The target is a MerR family transcriptional regulator from Burkholderiales, possibly just one domain of it.

Target sequence: MRIGELARRTGVSERMLRYYENEGLLNPRRTDSGYREYGSDEVDAAQRIRTLSAAGLKISSIRLLLPCVLGEKPVFHPCVEARALLRGEVEKLDVRLRELSETREVVARLLNAVDTNETLAL

Starting nanobody, numbered sequentially along the chain: QVQLVETGGGLVQAGGSLRLSCATSGFNFANNPMGWYRQAPGKERELVASITTLSKAAYADSVKGRFTISRDNAKNTISLEMNSLKPDDTAVYYCNIIPYYGRRIDNWGQGTQVTVSS

Predicted starting complex, target first:
Amino acid sequence: MRIGELARRTGVSERMLRYYENEGLLNPRRTDSGYREYGSDEVDAAQRIRTLSAAGLKISSIRLLLPCVLGEKPVFHPCVEARALLRGEVEKLDVRLRELSETREVVARLLNAVDTNETLAL
Amino acid sequence: QVQLVETGGGLVQAGGSLRLSCATSGFNFANNPMGWYRQAPGKERELVASITTLSKAAYADSVKGRFTISRDNAKNTISLEMNSLKPDDTAVYYCNIIPYYGRRIDNWGQGTQVTVSS
């Protein structure tokens, strides 16, 4: 596929996909005519990079993770730091989920109080 | 253009030592995890040592405890210190990046021949 189809499938802009290539995170094949050719491997990679970036990881952290999360074969590449980084990100997300759930619960109680014509807590 | 120049190979007796070096250019070396590979006659090229951008290393079981990979980001080089060499270590040695889905190895250097005599 061409870069436009990759962008559509992954939700990553063409500018950002070229940026990932320039940063060495992706290297698409070239056709005989010199056009970039993308496959399912590049779809998977771009989607993972987008997810990690959306979680707030910097490019330097994403570089550290990619050999560990996208390895094609059993990889003896050292991934202890990658595991620690991902565990930390899960913990951050768990905190955010709890806070959001608590906020939703408060609003739901206020809605119930309004529906039953009860006095709202201050 | 990506260039990889491996040096330091040679003929050594079993139990001997060698230090390989790889000079790189044409890419951002500091931003890439790197590895040493080897290819013996009639065999597929295999990864024997890898090193992260933070200089953490891992090794194939066959070389663990005998080989040490290191990197110098200021000189854009990686090195492989090989001790207690065995005839089974005889191969052409290559350096490159650590590939993954979406990032392939595009080209190889000429490599450096290591020959271990019994």

All structures and binding changes here come from computer predictions for each variant, not from measurements.

## Trial 1: K56, Y101 and R103

Predicted affinity for the K56→D, Y101→F, R103→Q variant drops sharply. In the template, which for now is the starting nanobody, K56 rests on target P78 and E81. Y101 lies against target D41, L70 and E72, and R103 hydrogen-bonds to the backbone of target G24. An aspartate beside E81 could be repelled, but the variant has no reliable pose, and the three swaps can't be separated.

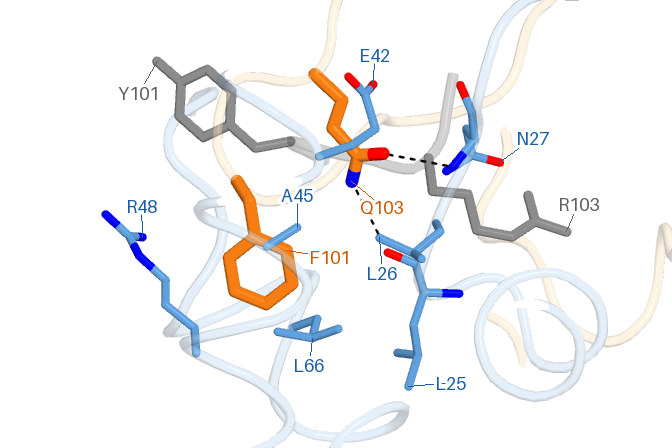
Y101→F and R103→Q near target L25, L26, N27 and E42, with old side chains gray, new ones orange and target residues blue. These views use one predicted model apiece and draw its polar contacts as dashes; only those that persist from model to model count as bonds in the text.

## Trial 2: N31

With N31→W, the binder's predicted hold on the target is much weaker. N31, in CDR1, sits against target R63. Tryptophan can stack on arginine, but here no convincing complex forms, perhaps because the ring needs more room than the site offers.

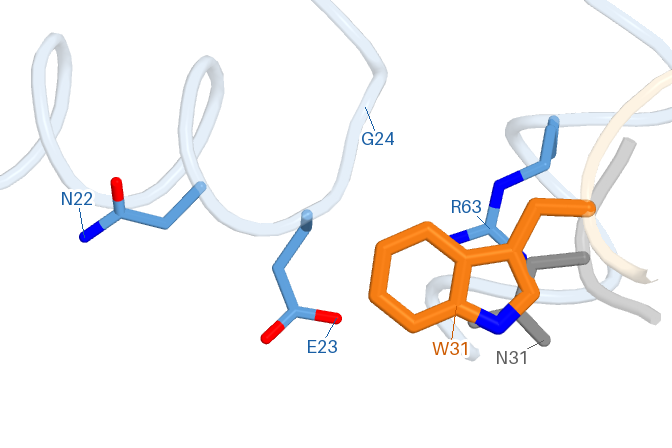
N31→W beside target N22, E23, G24 and R63.

## Trial 3: T53, Y101 and R104

T53→Y, Y101→L and R104→D together lower predicted affinity. T53 only grazes target L64, whereas R104 forms a salt bridge with target E42. Aspartate would put a negative charge next to that glutamate, and leucine removes the ring at 101. Either could hurt, though the pose is too uncertain to tell.

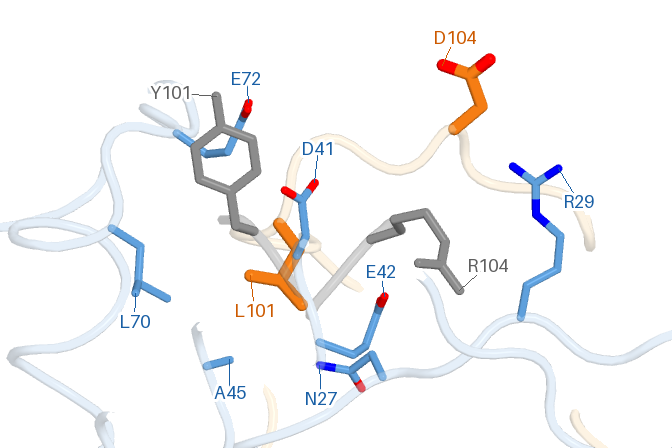
Y101→L and R104→D among target N27, R29, D41, E42 and L70.

## Trial 4: T52, A58 and R104

The binder takes T52→S, A58→P and R104→I, and predicted binding declines steeply. In CDR2, T52 and A58 both lean on target H77 and P78. Serine gives up a methyl group there, proline constrains the backbone, and isoleucine at 104 cannot pair with target E42. With no dependable pose, the cause stays open.

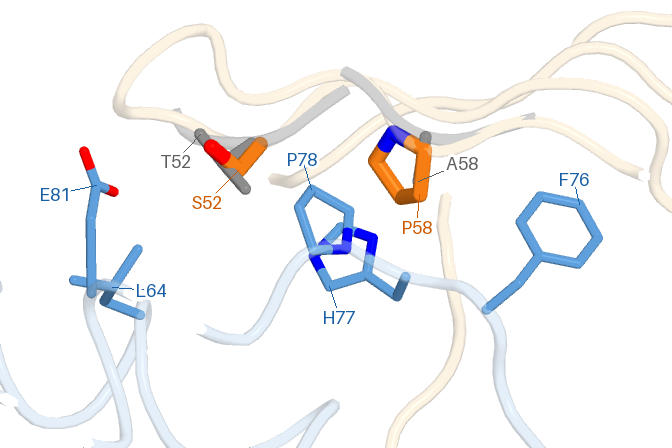
T52→S and A58→P, laid onto the template's pose, by target L64, F76, H77 and P78.

## Trial 5: P33

Predicted affinity for the P33→F variant goes up. Proline only brushes target P67 and H77, while phenylalanine settles against L64 and P67. Covering that nonpolar surface seems to outweigh the loss of a hydrogen bond from binder S50 to target H77. This variant becomes the template.

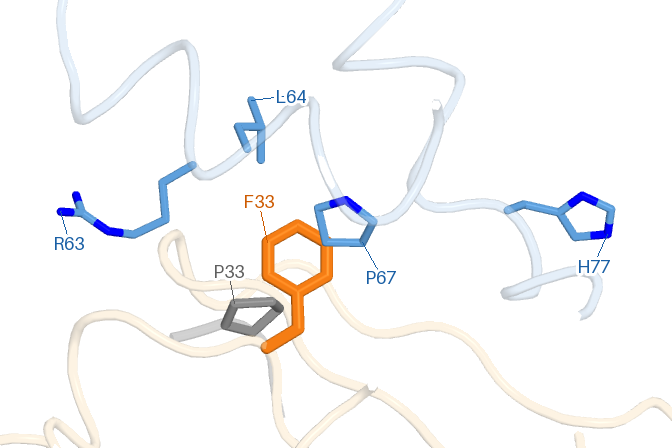
P33→F with target R63, L64, P67 and H77.

## Trial 6: Y100, Y101 and R104

In the Y100→S, Y101→F, R104→T variant, the modelled grip is far weaker. Y100 lies on target L66, P67 and L70 and hydrogen-bonds to the backbone of target L25, a combination well suited to tyrosine's ring and hydroxyl. Serine is probably too short to do both. But the other swaps also alter contact residues, and the variant cannot be placed reliably.

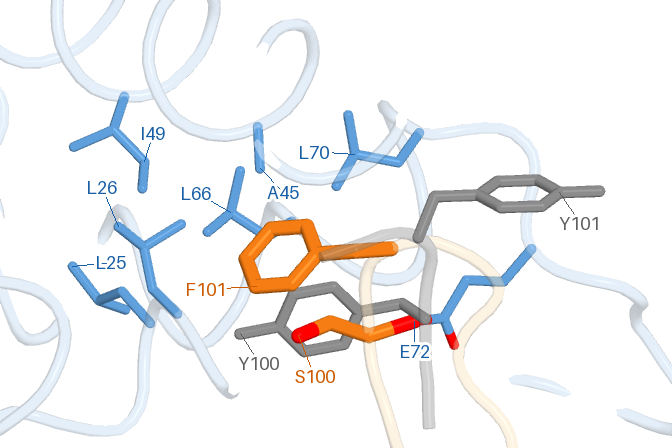
Y100→S and Y101→F near target L25, A45, L66 and L70.

## Trial 7: Y101

On its own, Y101→F leaves predicted affinity far below the template's. Y101 touches target D41, L70, G71 and E72, and its backbone hydrogen-bonds to that of L70. Only a hydroxyl is removed, yet the pose becomes uncertain. That hydroxyl has no modelled hydrogen bond, so the contacts don't explain the loss, though these acidic neighbors may prefer a polar tip.

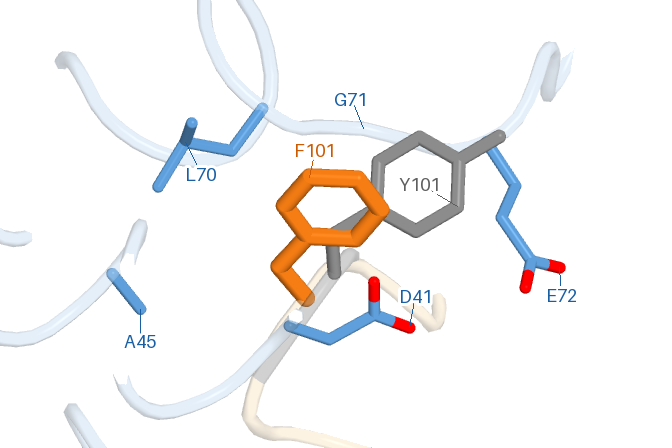
Y101→F among target D41, A45, L70, G71 and E72.

## Trial 8: G102

The swap is G102→S, and the predicted result is a decline. G102 makes a backbone hydrogen bond with target N27. Serine loses it and only skims target D41 and E72. The whole binder shifts, picking up other contacts but pulling F33 off target L64 and P67. The loop may need glycine's flexibility or small size here.

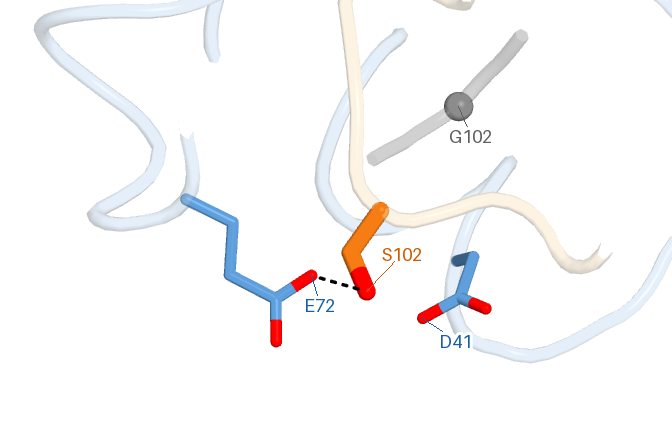
G102→S near target D41 and E72, with the old binder laid onto the new pose.

## Trial 9: S50, Y59 and D106

Expected affinity for the S50→G, Y59→F, D106→N variant falls a long way. S50 and Y59 have only glancing contact with target F76, and D106 hydrogen-bonds to target N27. Asparagine could in principle keep such a bond, so these contacts offer little explanation for why no trustworthy pose emerges.

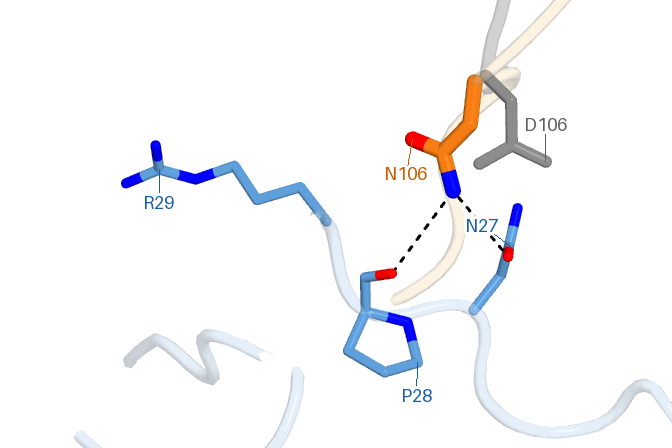
D106→N beside target N27, P28 and R29.

## Trial 10: N31

With N31→E, the predicted hold is much weaker. In the current template, N31 both touches target R63 and hydrogen-bonds to the backbone of target E23. Glutamate might seem a natural partner for R63, but it is longer and lacks asparagine's hydrogen-bond donor, and the pose is left unresolved. Together with the tryptophan result, this suggests a preference for a compact, neutral side chain.

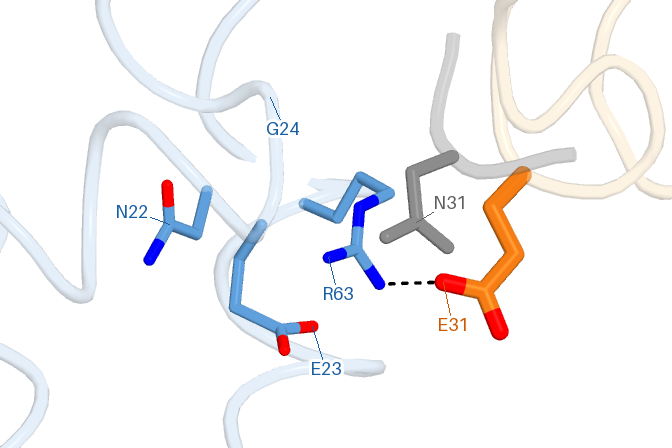
N31→E beside target N22, E23, G24 and R63.

## Trial 11: N31, A58 and Y101

Combining N31→K, A58→W and Y101→L greatly diminishes predicted affinity. Lysine brings a positive charge toward target R63, tryptophan adds bulk where alanine meets target F76 and P78, and leucine removes the polar tip at 101. All are plausible liabilities, but without a credible pose none can be singled out.

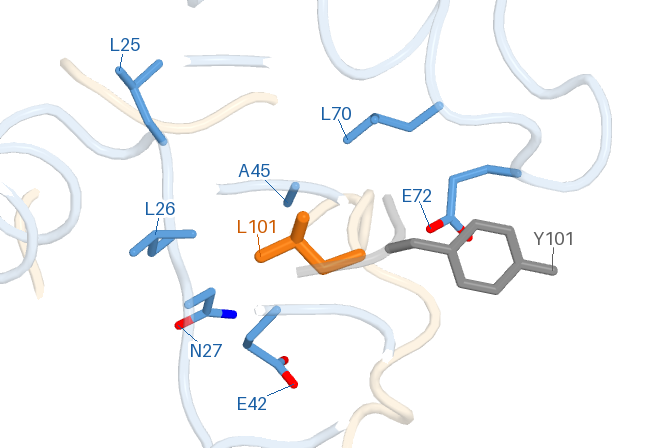
Y101→L near target L25, N27, E42, L70 and E72.

## Trial 12: R104

The binder gets R104→S alone, and computed binding suffers a large decline. R104 runs alongside target R29 and now forms salt bridges with both D41 and E42. The variant finds no clear pose, possibly because serine is too short to engage this charged patch.

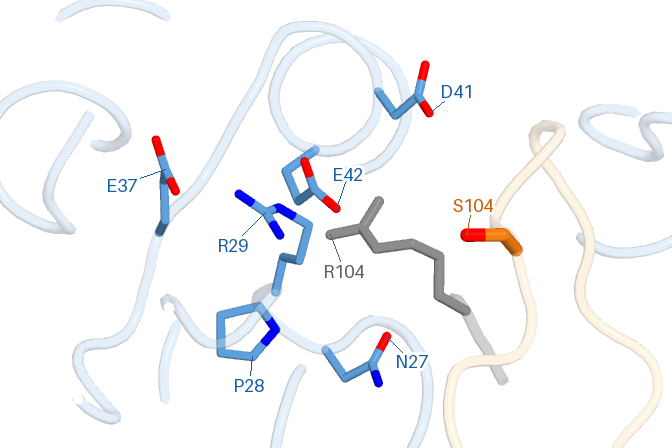
R104→S, laid onto the template's pose, with target N27, R29, D41 and E42.

## Trial 13: Y101, R104 and D106

Predicted affinity for the Y101→Q, R104→H, D106→E variant rises sharply. Q101 keeps tyrosine's contacts with target D41 and L70, including the backbone bond, and adds a hydrogen bond to D44. H104 gives up the salt bridges but nestles against target N27, R29 and E42, hydrogen-bonding to the last two. E106 preserves the bond to target N27.

Histidine can both donate and accept hydrogen bonds, which may suit a patch of mixed charge better than an arginine next to R29. The credit belongs to the set, though, and all three swaps enter the template.

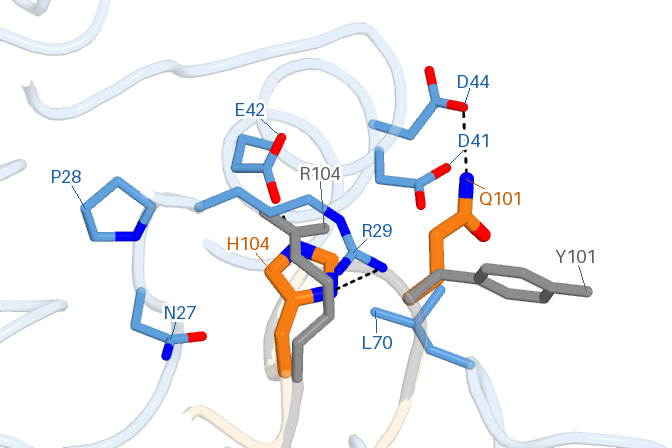
Y101→Q and R104→H with target N27, R29, D41, E42, D44 and L70.

## Trial 14: F33, S50 and E106

In the F33→Y, S50→D, E106→I variant, the modelled hold is far weaker. Y33 trades packing against target L64 for a hydrogen bond to its backbone. D50 gains bonds to the backbone of target F76 and H77, while I106 loses the bond to target N27. New hydrogen bonds may not repay the cost of tucking polar groups against greasy surfaces, though no single swap can be blamed.

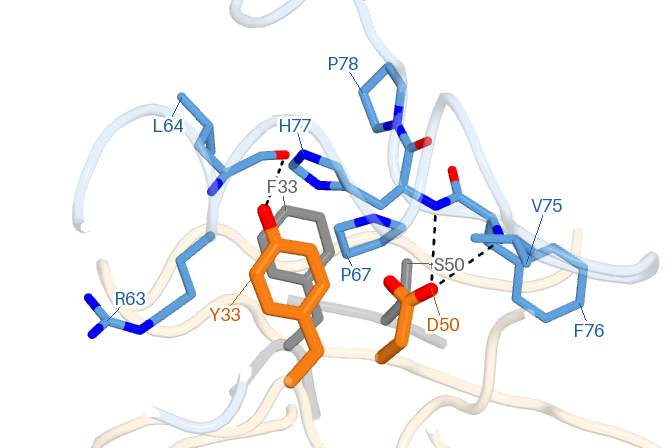
F33→Y and S50→D by target L64, P67, F76 and H77.

## Trial 15: A58

A58→S roughly retains the template's predicted affinity. Alanine touches target H77 and P78, and serine touches F76 and H77 instead. One small side chain seems to serve about as well as the other, and the template keeps alanine.

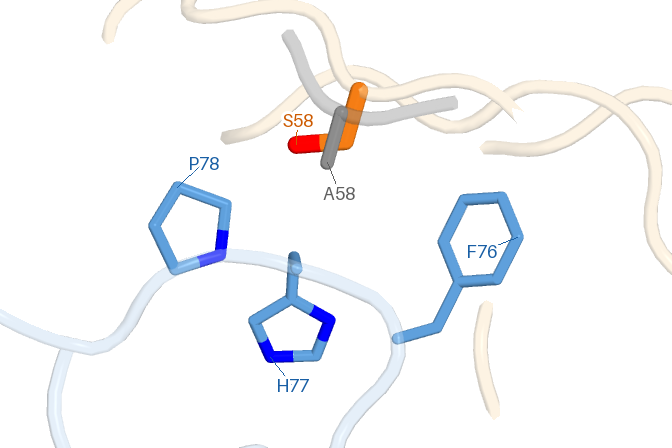
A58→S against target F76, H77 and P78.

## Trial 16: H104

Swapping H104→Y brings a decline in predicted binding. Tyrosine still lies against target R29 and E42, and hydrogen-bonds to D41 and E42. However, it loses histidine's bond to R29 and its packing against N27. Reaching the patch is apparently not enough, and the smaller ring seems to link its opposite charges better.

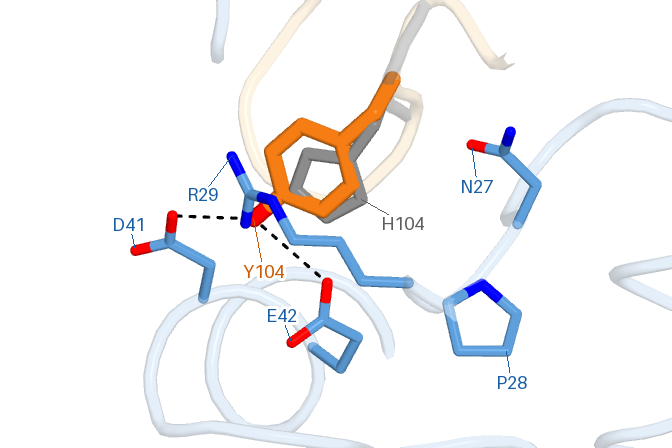
H104→Y among target N27, R29, D41 and E42.

## Trial 17: A57

Predicted affinity for the A57→Y variant stays about the same. Both side chains only graze target P78. Nearby, binder K56 gains contact with P78 while A58 loses contact with target H77. The added ring appears to find little to hold, so the template is unchanged.

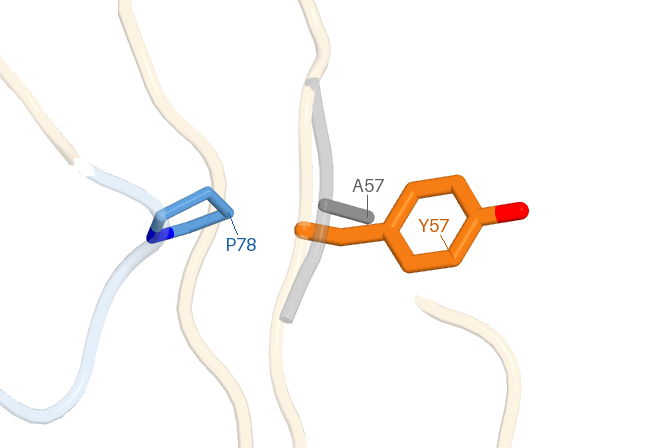
A57→Y near target P78.

## What this target wants

The best design is the one from trial 13, carrying P33→F, Y101→Q, R104→H and D106→E. It is predicted to bind far better than the start, with moderate confidence in the modelled interface.

Final sequence: QVQLVETGGGLVQAGGSLRLSCATSGFNFANNFMGWYRQAPGKERELVASITTLSKAAYADSVKGRFTISRDNAKNTISLEMNSLKPDDTAVYYCNIIPYQGRHIENWGQGTQVTVSS

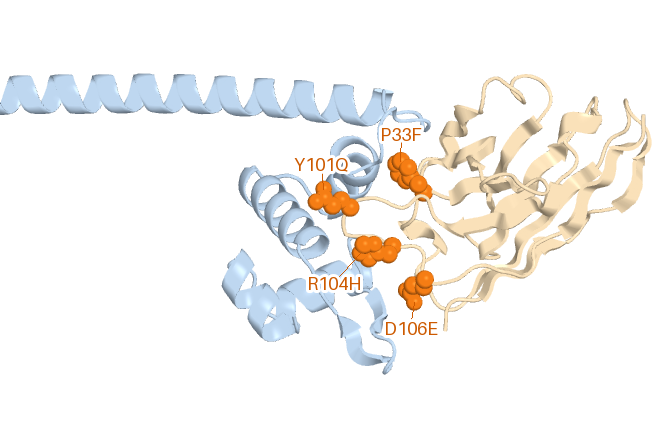
The final complex, with the target pale blue, the binder pale orange and side chains that differ from the start as orange spheres.

The predictions favor a binder that covers the target's nonpolar stretch with rings and meets its charged patch with versatile hydrogen bonders. Binder F33 covers target L64 and P67, and Y100 covers L66, P67 and L70, though Y100 is never swapped alone. For the charged patch, the favored combination is glutamine at 101 reaching target D44, histidine at 104 linking R29 and E42, and glutamate at 106 bonding to N27.

Compact residues are favored elsewhere: asparagine at 31 by target E23 and R63, glycine at 102 against N27, and alanine or serine at 58 beside H77. Position 57 has room for tyrosine but gains nothing from it.

The predictions argue against tryptophan or glutamate at 31, phenylalanine in place of a polar residue at 101, serine at 102, and serine or tyrosine at 104. They also caution against adding polar groups at 33 and 50 while giving up the polar side chain at 106, a combination that fares poorly despite its new hydrogen bonds.